# Minibinder recognition of the sporulation protein YabP

The target was YabP, a sporulation protein from Bacillaceae. The sequence used may represent one domain of it.

Target sequence: MQFDANGYKNERDRERDHELKLVNRRRMELTGVKDVDSFDTEEFLLQTTLGYLVVRGENLHMKNLNVEEGLLTIQGKIEAFSYIDDHQGNKGKGFLSKIFK

Starting minibinder, 64 residues: MKKLIGRFIEIDGKHYLLIIEIEIDENGNVTETTQLIPLDEENYTYEFEIGGIKFEIEYSPLPN

Structure prediction before any mutation:
């Protein structure tokens, strides 16, 4: 009898519920962030506990990143975000690019 | 499969959040819902949960 795996369907990391808080379109505060796959001043591609999240905008900067706690703050003009709950087979990278044209 | 897309749109200088929810069940049935949420009004905080994602949109037109 092993214990632990009961109720443990953790992703890979110490994950939290994913929440998105947006303040005045100028600051986005996220929880449940697993990793930042890429970013620049116009686009962030993030892995979250609920799938990929793409954040698009202008003059975006990463302000506070705490991967251990899964926290991220993005500042700048936020224009769009998109979640893809990729059931495994559909990696959403190409699809997300199409959505954000 | 579930997708949620949020777009911030400007129409005539007013700002909106366009929410598009797409759900495709195991049989291939597609359900799509679209919402347009005004952000330039007195709605200071808007909370909703879609697909297990908790959103909180806080709009404050006053700069600090």
């Amino acid at each position: 009898m092993q214990f632990d795996a009961n109720g443990y369907k953790n992703e890979r990391d110490r994950e939290r519920d994913h929440e998105l808080k947006l303040v005045n379109r100028r600051r986005m505060e996220l929880t449940g962030v697993k990793d930042v796959d890429s970013f620049d001043t116009e686009e962030f591609l993030l892995q979250t506990t609920l799938g990929y999240l793409v954040v698009r905008g202008e003059n975006l900067h990463m302000k506070n990143l705490n991967v251990e706690e899964g926290l991220l703050t993005i500042q700048g003009k936020i224009e769009a975000f998109s979640y893809i709950d990729d059931h495994q087979g559909n990696k959403g990278k190409g699809f997300l690019s199409k959505i954000f044209k | 499969m579930k997708k949620l897309i949020g777009r911030f749109i400007e129409i005539d200088g007013k700002h909106y959040l366009l929410i598009i929810e797409i759900e495709i069940d195991e049989n291939g049935n597609v359900t799509e819902t679209t919402q347009l949420i005004p952000l330039d009004e007195e709605n200071y905080t808007y909370e909703f949960e879609i697909g297990g994602i908790k959103f909180e949109i806080e709009y404050s037109p006053l700069p600090n």

The site lay along two target strands, roughly H18–V23 and I78–D85, and the adjoining loop at N24 and R25. Binder strand 5 made backbone hydrogen bonds with the first, and binder strand 1 with the second. Between them, side chains met the target's hydrophobic L20, L22, F81 and Y83.

All structures and outcomes here were computed, and no affinity was measured. Each candidate carried mutations in the binder and was compared with the running best, initially the starting design.

## L4W, R7V and F8K

The first candidate combined L4W, R7V and F8K and was far less likely to bind, by the model. No reliable complex was obtained. In binder strand 1, L4 had rested on target Y83, R7 had been peripheral, and F8 had lain against target L22, R25, I78, E79 and F81. Putting a charge into that largely hydrophobic patch was plausibly costly, but the three mutations could not be separated.

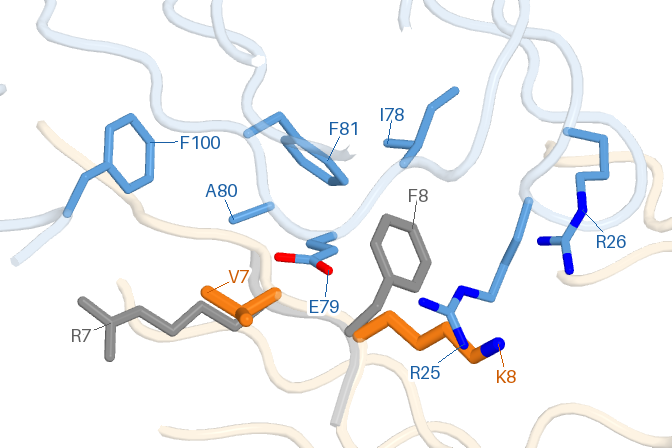
F8K and R7V laid onto the earlier pose near target R25, I78, E79, A80 and F81, with old side chains gray, new ones orange and target residues blue. In every panel, a dashed line is a polar contact in that particular model; some don't hold up in repeat predictions, and the text doesn't count them.

## H15Q and K54R

H15Q and K54R were predicted to be tolerated, with no clear gain. Q15, in binder strand 2, acquired a hydrogen bond to target R25. In strand 5, R54 kept lysine's contacts and added a salt bridge to target E19, while binder I57 lost its packing on target L22. The new polar contacts brought no net benefit, and neither mutation was kept.

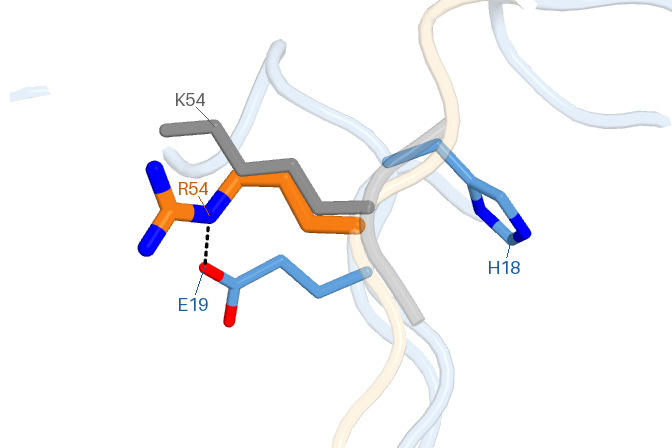
K54R beside target H18 and E19.

## K3L and G51D

With K3L and G51D, predicted binding was stronger, and this candidate became the running best. In binder strand 1, K3 had lain against target I84 and F95, whereas L3 met only I84. Loop residue G51 had grazed target L50, and D51 made no lasting contact. Leucine may have suited a hydrophobic neighbor better than lysine did, but the contacts did not explain the gain.

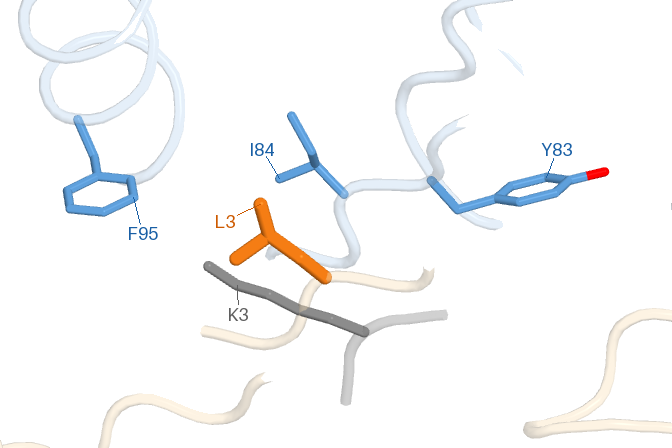
K3L with target Y83, I84 and F95.

## R7E

R7E left predicted binding about the same and was not retained. Arginine had only brushed target E79 and A80. Glutamate settled against A80, while binder E58 stopped packing on target K21. This strand 1 position appeared to accept either charge.

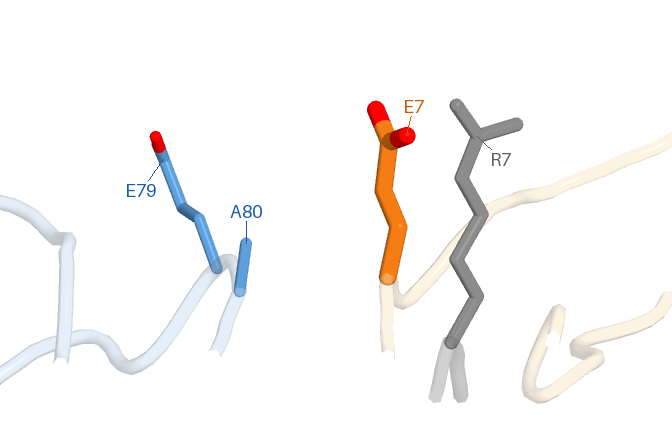
R7E next to target E79 and A80.

## E26K and S60D

The loop mutations E26K and S60D were predicted to be tolerated, and the running best stood. Binder E26 had scarcely reached target Q88, and K26 found no steady partner. D60 preserved serine's hydrogen bond to target N24, a backbone contact that need not depend on the side chain. Binder M1 also gained packing on target I84.

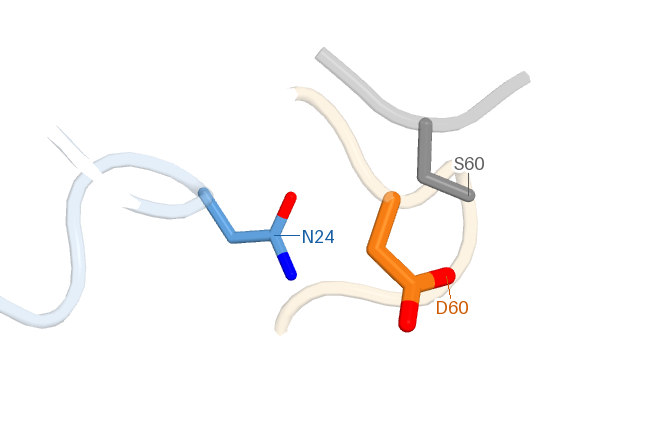
S60D near target N24.

## R7E, S60D and P63L

Together, R7E, S60D and P63L were predicted to be advantageous, and all were carried forward. E7 again met target A80, and D60 kept the bond to target N24. In the binder's terminal loop, P63 had lacked a stable contact, whereas L63 packed on N24. Elsewhere, binder F8 lost contact with target F81. The earlier neutral results with R7E and S60D pointed toward P63L, although it was never tested alone.

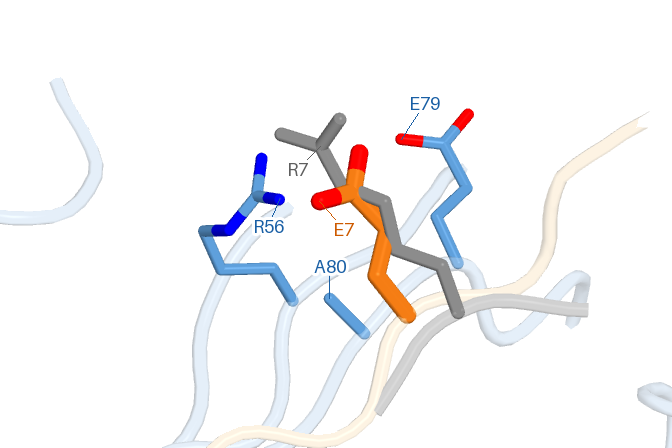
R7E with target R56, E79 and A80.

## D51P

D51P made predicted binding much weaker and was discarded. Both residues merely skimmed target L50, but binder F55 lost its packing on target Y83, and binder Y59 on target R25. Proline restricts the backbone and lacks an amide hydrogen, so it may have distorted a loop that had accommodated glycine and aspartate, shifting the following strand.

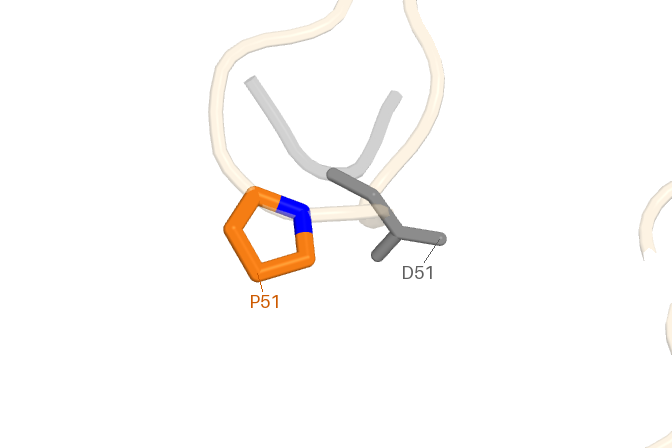
D51P in the binder, with no target residue close enough to be drawn.

## G6Q, I57P and L63V

The candidate carrying G6Q, I57P and L63V was far less likely to bind, by the model, and was set aside. Its placement on the target was uncertain. Previously, binder G6 had paired with the backbone of target F81, I57 had packed on target L22, and L63 on target N24. A proline within strand 5 was a likely source of disruption, though its effect was not isolated.

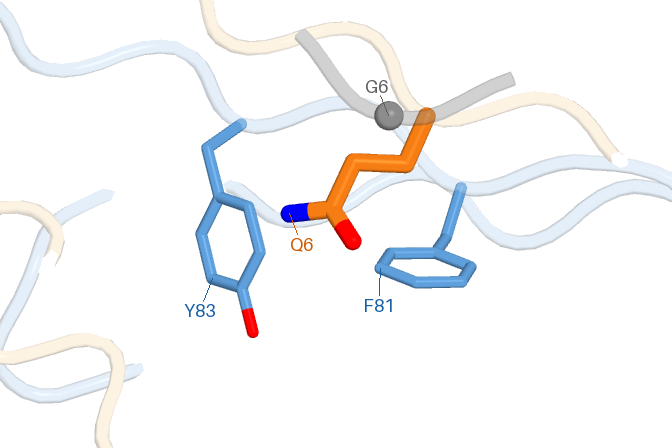
G6Q near target F81 and Y83.

## L17Y and I19T

L17Y and I19T, both in binder strand 2, were predicted to be severely damaging and were dropped. No dependable binding arrangement emerged. L17 had packed on target F81, and I19 had lightly touched it. A bulkier residue beside a smaller, polar one may have disturbed this hydrophobic surface or the binder's own core.

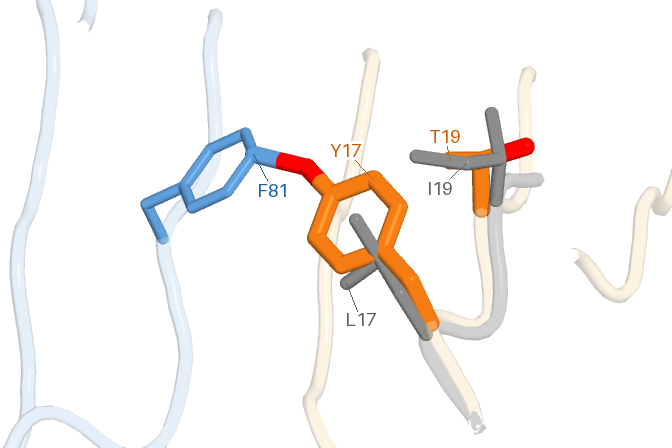
L17Y and I19T beside target F81.

## L4F

Predicted binding was weaker with L4F, so leucine stayed. The phenylalanine kept the backbone pairing and packing with target Y83 and additionally reached target F81. The extra contact did not account for the loss. An aromatic ring may have fitted poorly here, which would also agree with the earlier candidate containing L4W.

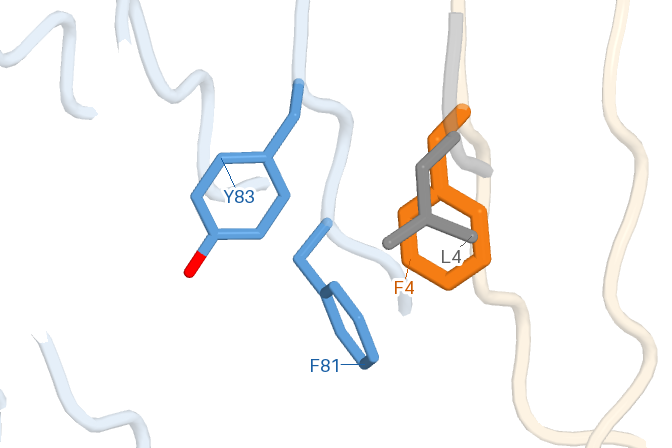
L4F with target F81 and Y83.

## F8W and I53F

Combining F8W with I53F was predicted to be highly damaging, and neither was adopted. W8 retained contact with target R25 and the backbone bond to target E79, but lost phenylalanine's packing on target L22. In strand 5, F53 still met target L50 and Y83 but no longer H18. Binder E58 and Y59 also lost packing on target V23 and R25, respectively. The larger rings seemed to fit less closely.

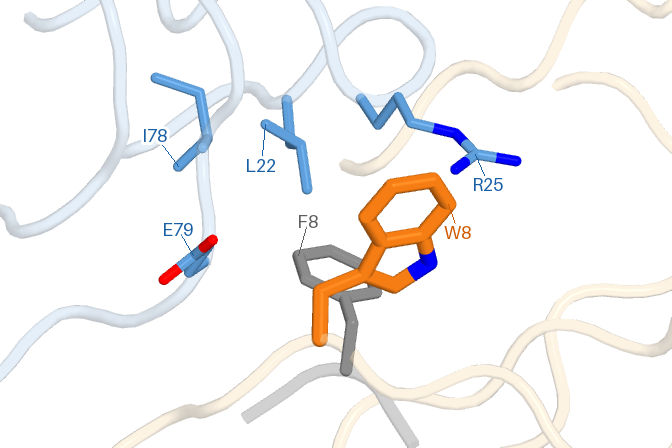
F8W among target L22, R25, I78 and E79.

## I53F

On its own, I53F weakened predicted binding and was rejected. Isoleucine had contacted target H18, L50 and Y83, whereas phenylalanine met D17 and L50. Binder I5 and F55 lost packing on target F100 and F81, respectively, and binder E58 lost its salt bridge to target K21. Binder D51 also approached the like-charged target D85. The ring apparently shifted the interface, and the steeper decline in the preceding candidate suggested an added cost from F8W.

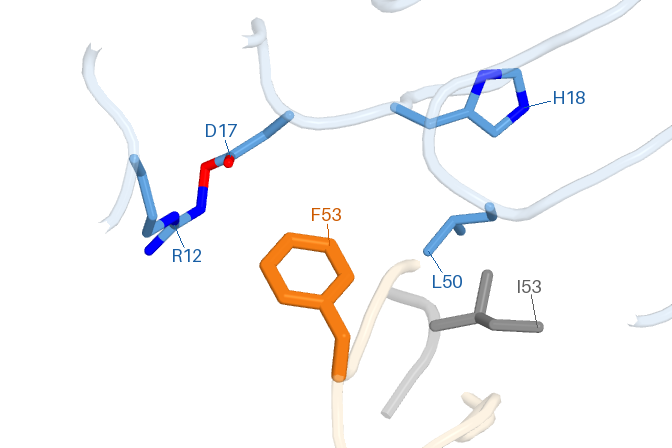
I53F near target D17, H18 and L50, with the old binder laid onto the new pose.

## F8G

F8G made the binder less likely to bind, by the model, and phenylalanine remained. Glycine preserved the backbone bond to target E79 but had no side chain to cover target L22 and R25. Binder Y59 also lost contact with R25. Alongside the lysine and tryptophan candidates, this suggested a preference for a hydrophobic group of about phenylalanine's size.

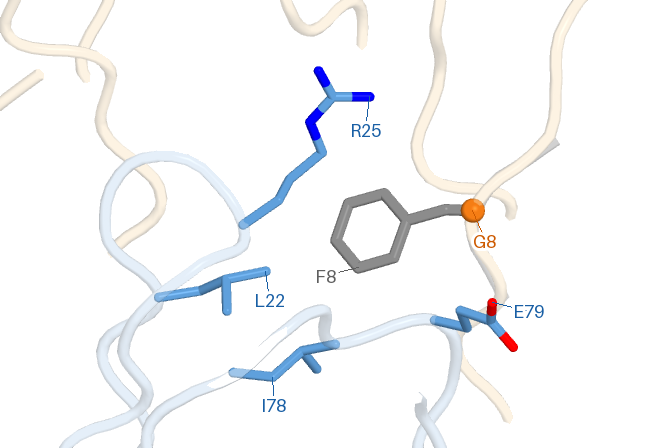
F8G with target L22, R25, I78 and E79.

## M1Y and D60H

M1Y and D60H gave weaker predicted binding and were not kept. At the start of binder strand 1, methionine had packed on target I84 and F95, whereas tyrosine only grazed target D85, K91 and G92. H60 maintained the backbone bond to target N24. Lost hydrophobic packing was the more visible explanation, though either mutation could have contributed.

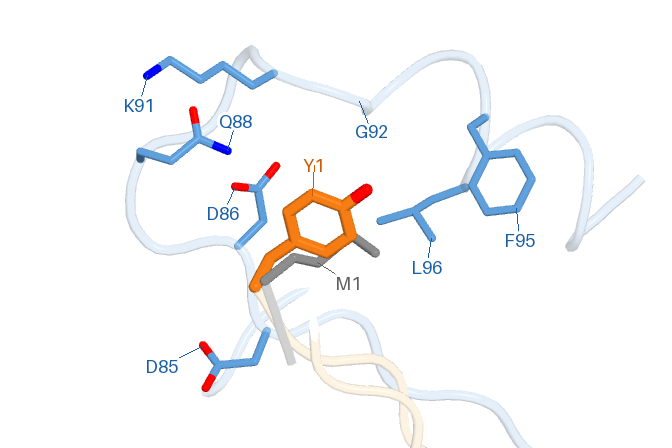
M1Y near target D85, K91, G92 and F95.

## G6L

With G6L, predicted binding was stronger, giving a new running best. Glycine had offered target F81 only backbone pairing. Leucine kept that pairing and added side-chain packing on F81, although binder L17 lost contact with it and binder K54 lost a salt bridge to target D17. Leucine probably filled space beside the aromatic ring, and it also favors strand geometry more than glycine does.

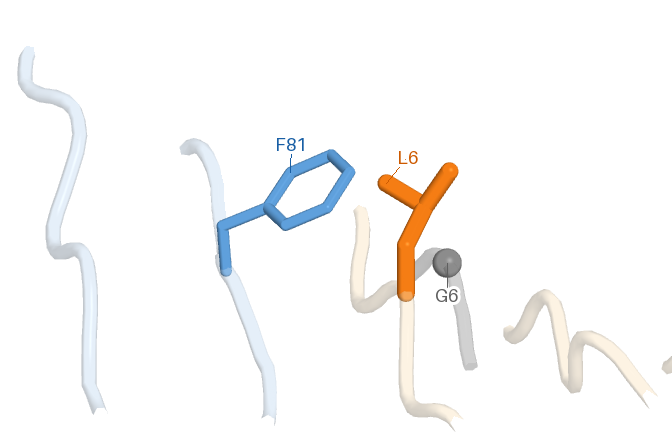
G6L against target F81.

## Y59Q and N64W

Y59Q and N64W were jointly predicted to be advantageous and entered the running best. In the terminal loop, Y59 had packed on target R25, whereas Q59 hydrogen-bonded to it and packed on target N24. N64 had been only loosely associated with this region, but W64 packed on R25 and made a backbone hydrogen bond to it. Binder I57 also packed on target L22. Arginine suits both polar partners and aromatic faces, so either mutation may have helped.

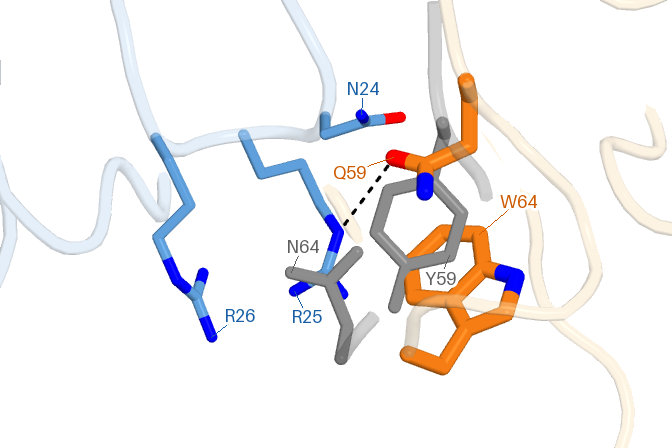
N64W and Y59Q around target N24, R25 and R26.

## I53L and Q59E

Predicted binding was much weaker with I53L and Q59E, and the running best was unchanged. L53 still packed on target L50 and Y83. E59 gave up glutamine's packing on target N24 and formed a salt bridge with target R25, which binder H15 now also contacted. However, binder K54 and F55 lost packing on target E19 and Y83, and binder E56 lost its salt bridge to target K21. The gains around R25 apparently did not offset a loosened strand 5, and neither mutation could be singled out.

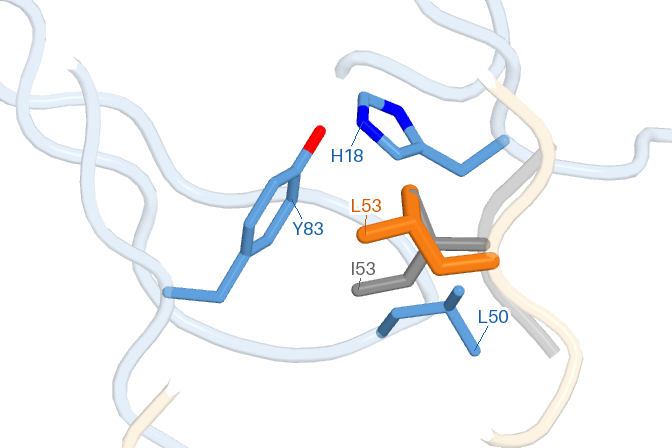
I53L with target H18, L50 and Y83.

## K54V, Q59N and L63E

The candidate with K54V, Q59N and L63E was less likely to bind, by the model, and was not taken forward. V54 preserved lysine's contacts with target E19 and L20. The shorter N59 hardly reached target N24 and R25. E63 kept leucine's backbone bond to R25 and added a hydrogen bond to N24, but binder W64 lost its backbone bond to R25, and binder E56 its salt bridge to target K21. Reduced reach at position 59 was one possible cause.

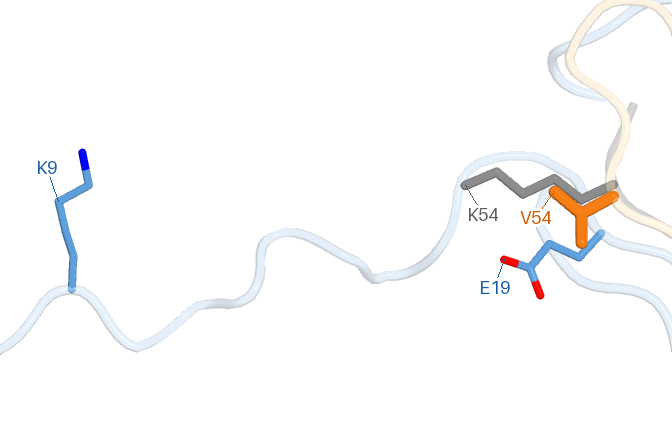
K54V near target K9 and E19.

## What YabP wants from a binder

The overall best design carried K3L, G6L, R7E, G51D, Y59Q, S60D, P63L and N64W. Its predicted binding was much stronger than that of the starting design, and its interface was modelled with confidence.

Final sequence: MKLLILEFIEIDGKHYLLIIEIEIDENGNVTETTQLIPLDEENYTYEFEIDGIKFEIEQDPLLW

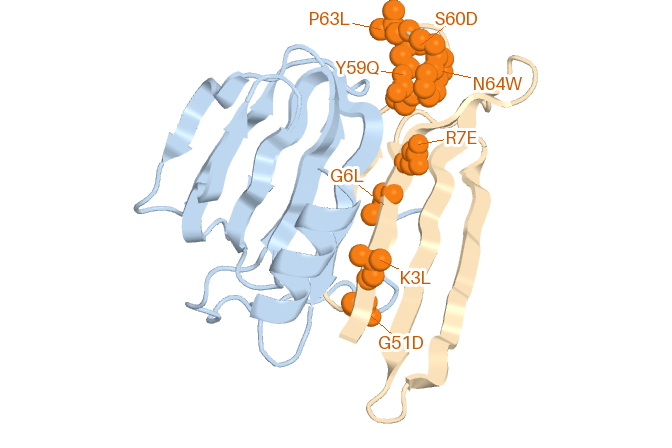
The whole final complex, with the target pale blue, the binder pale orange and side chains that differ from the start as orange spheres.

The predictions favored backbone pairing along both target strands: binder positions 2, 4, 6 and 8 with target D85, Y83, F81 and E79, and binder positions 54, 56 and 58 with target L20, L22 and N24. Between these strands, they favored hydrophobic side chains of matched size. Binder L4 and I53 met target Y83, L6 covered target F81, F8 and I57 met target L22, and F55 spanned target L20, F81 and Y83.

At the margins, the favored design placed binder M1 against target I84 and the acidic binder residues E56 and E58 beside target K21. Its neutral, polar Q59 and aromatic W64 engaged the target's N24–R25 loop, while binder position 7 accepted either charge.

The predictions argued against phenylalanine at binder positions 4 and 53, removal or enlargement of the ring at position 8, and proline at position 51. Proline within strand 5 and changes to binder L17 and I19 were also suspect, though tested only in combinations. Added salt bridges brought no predicted advantage in candidates that lost packing along the paired strands.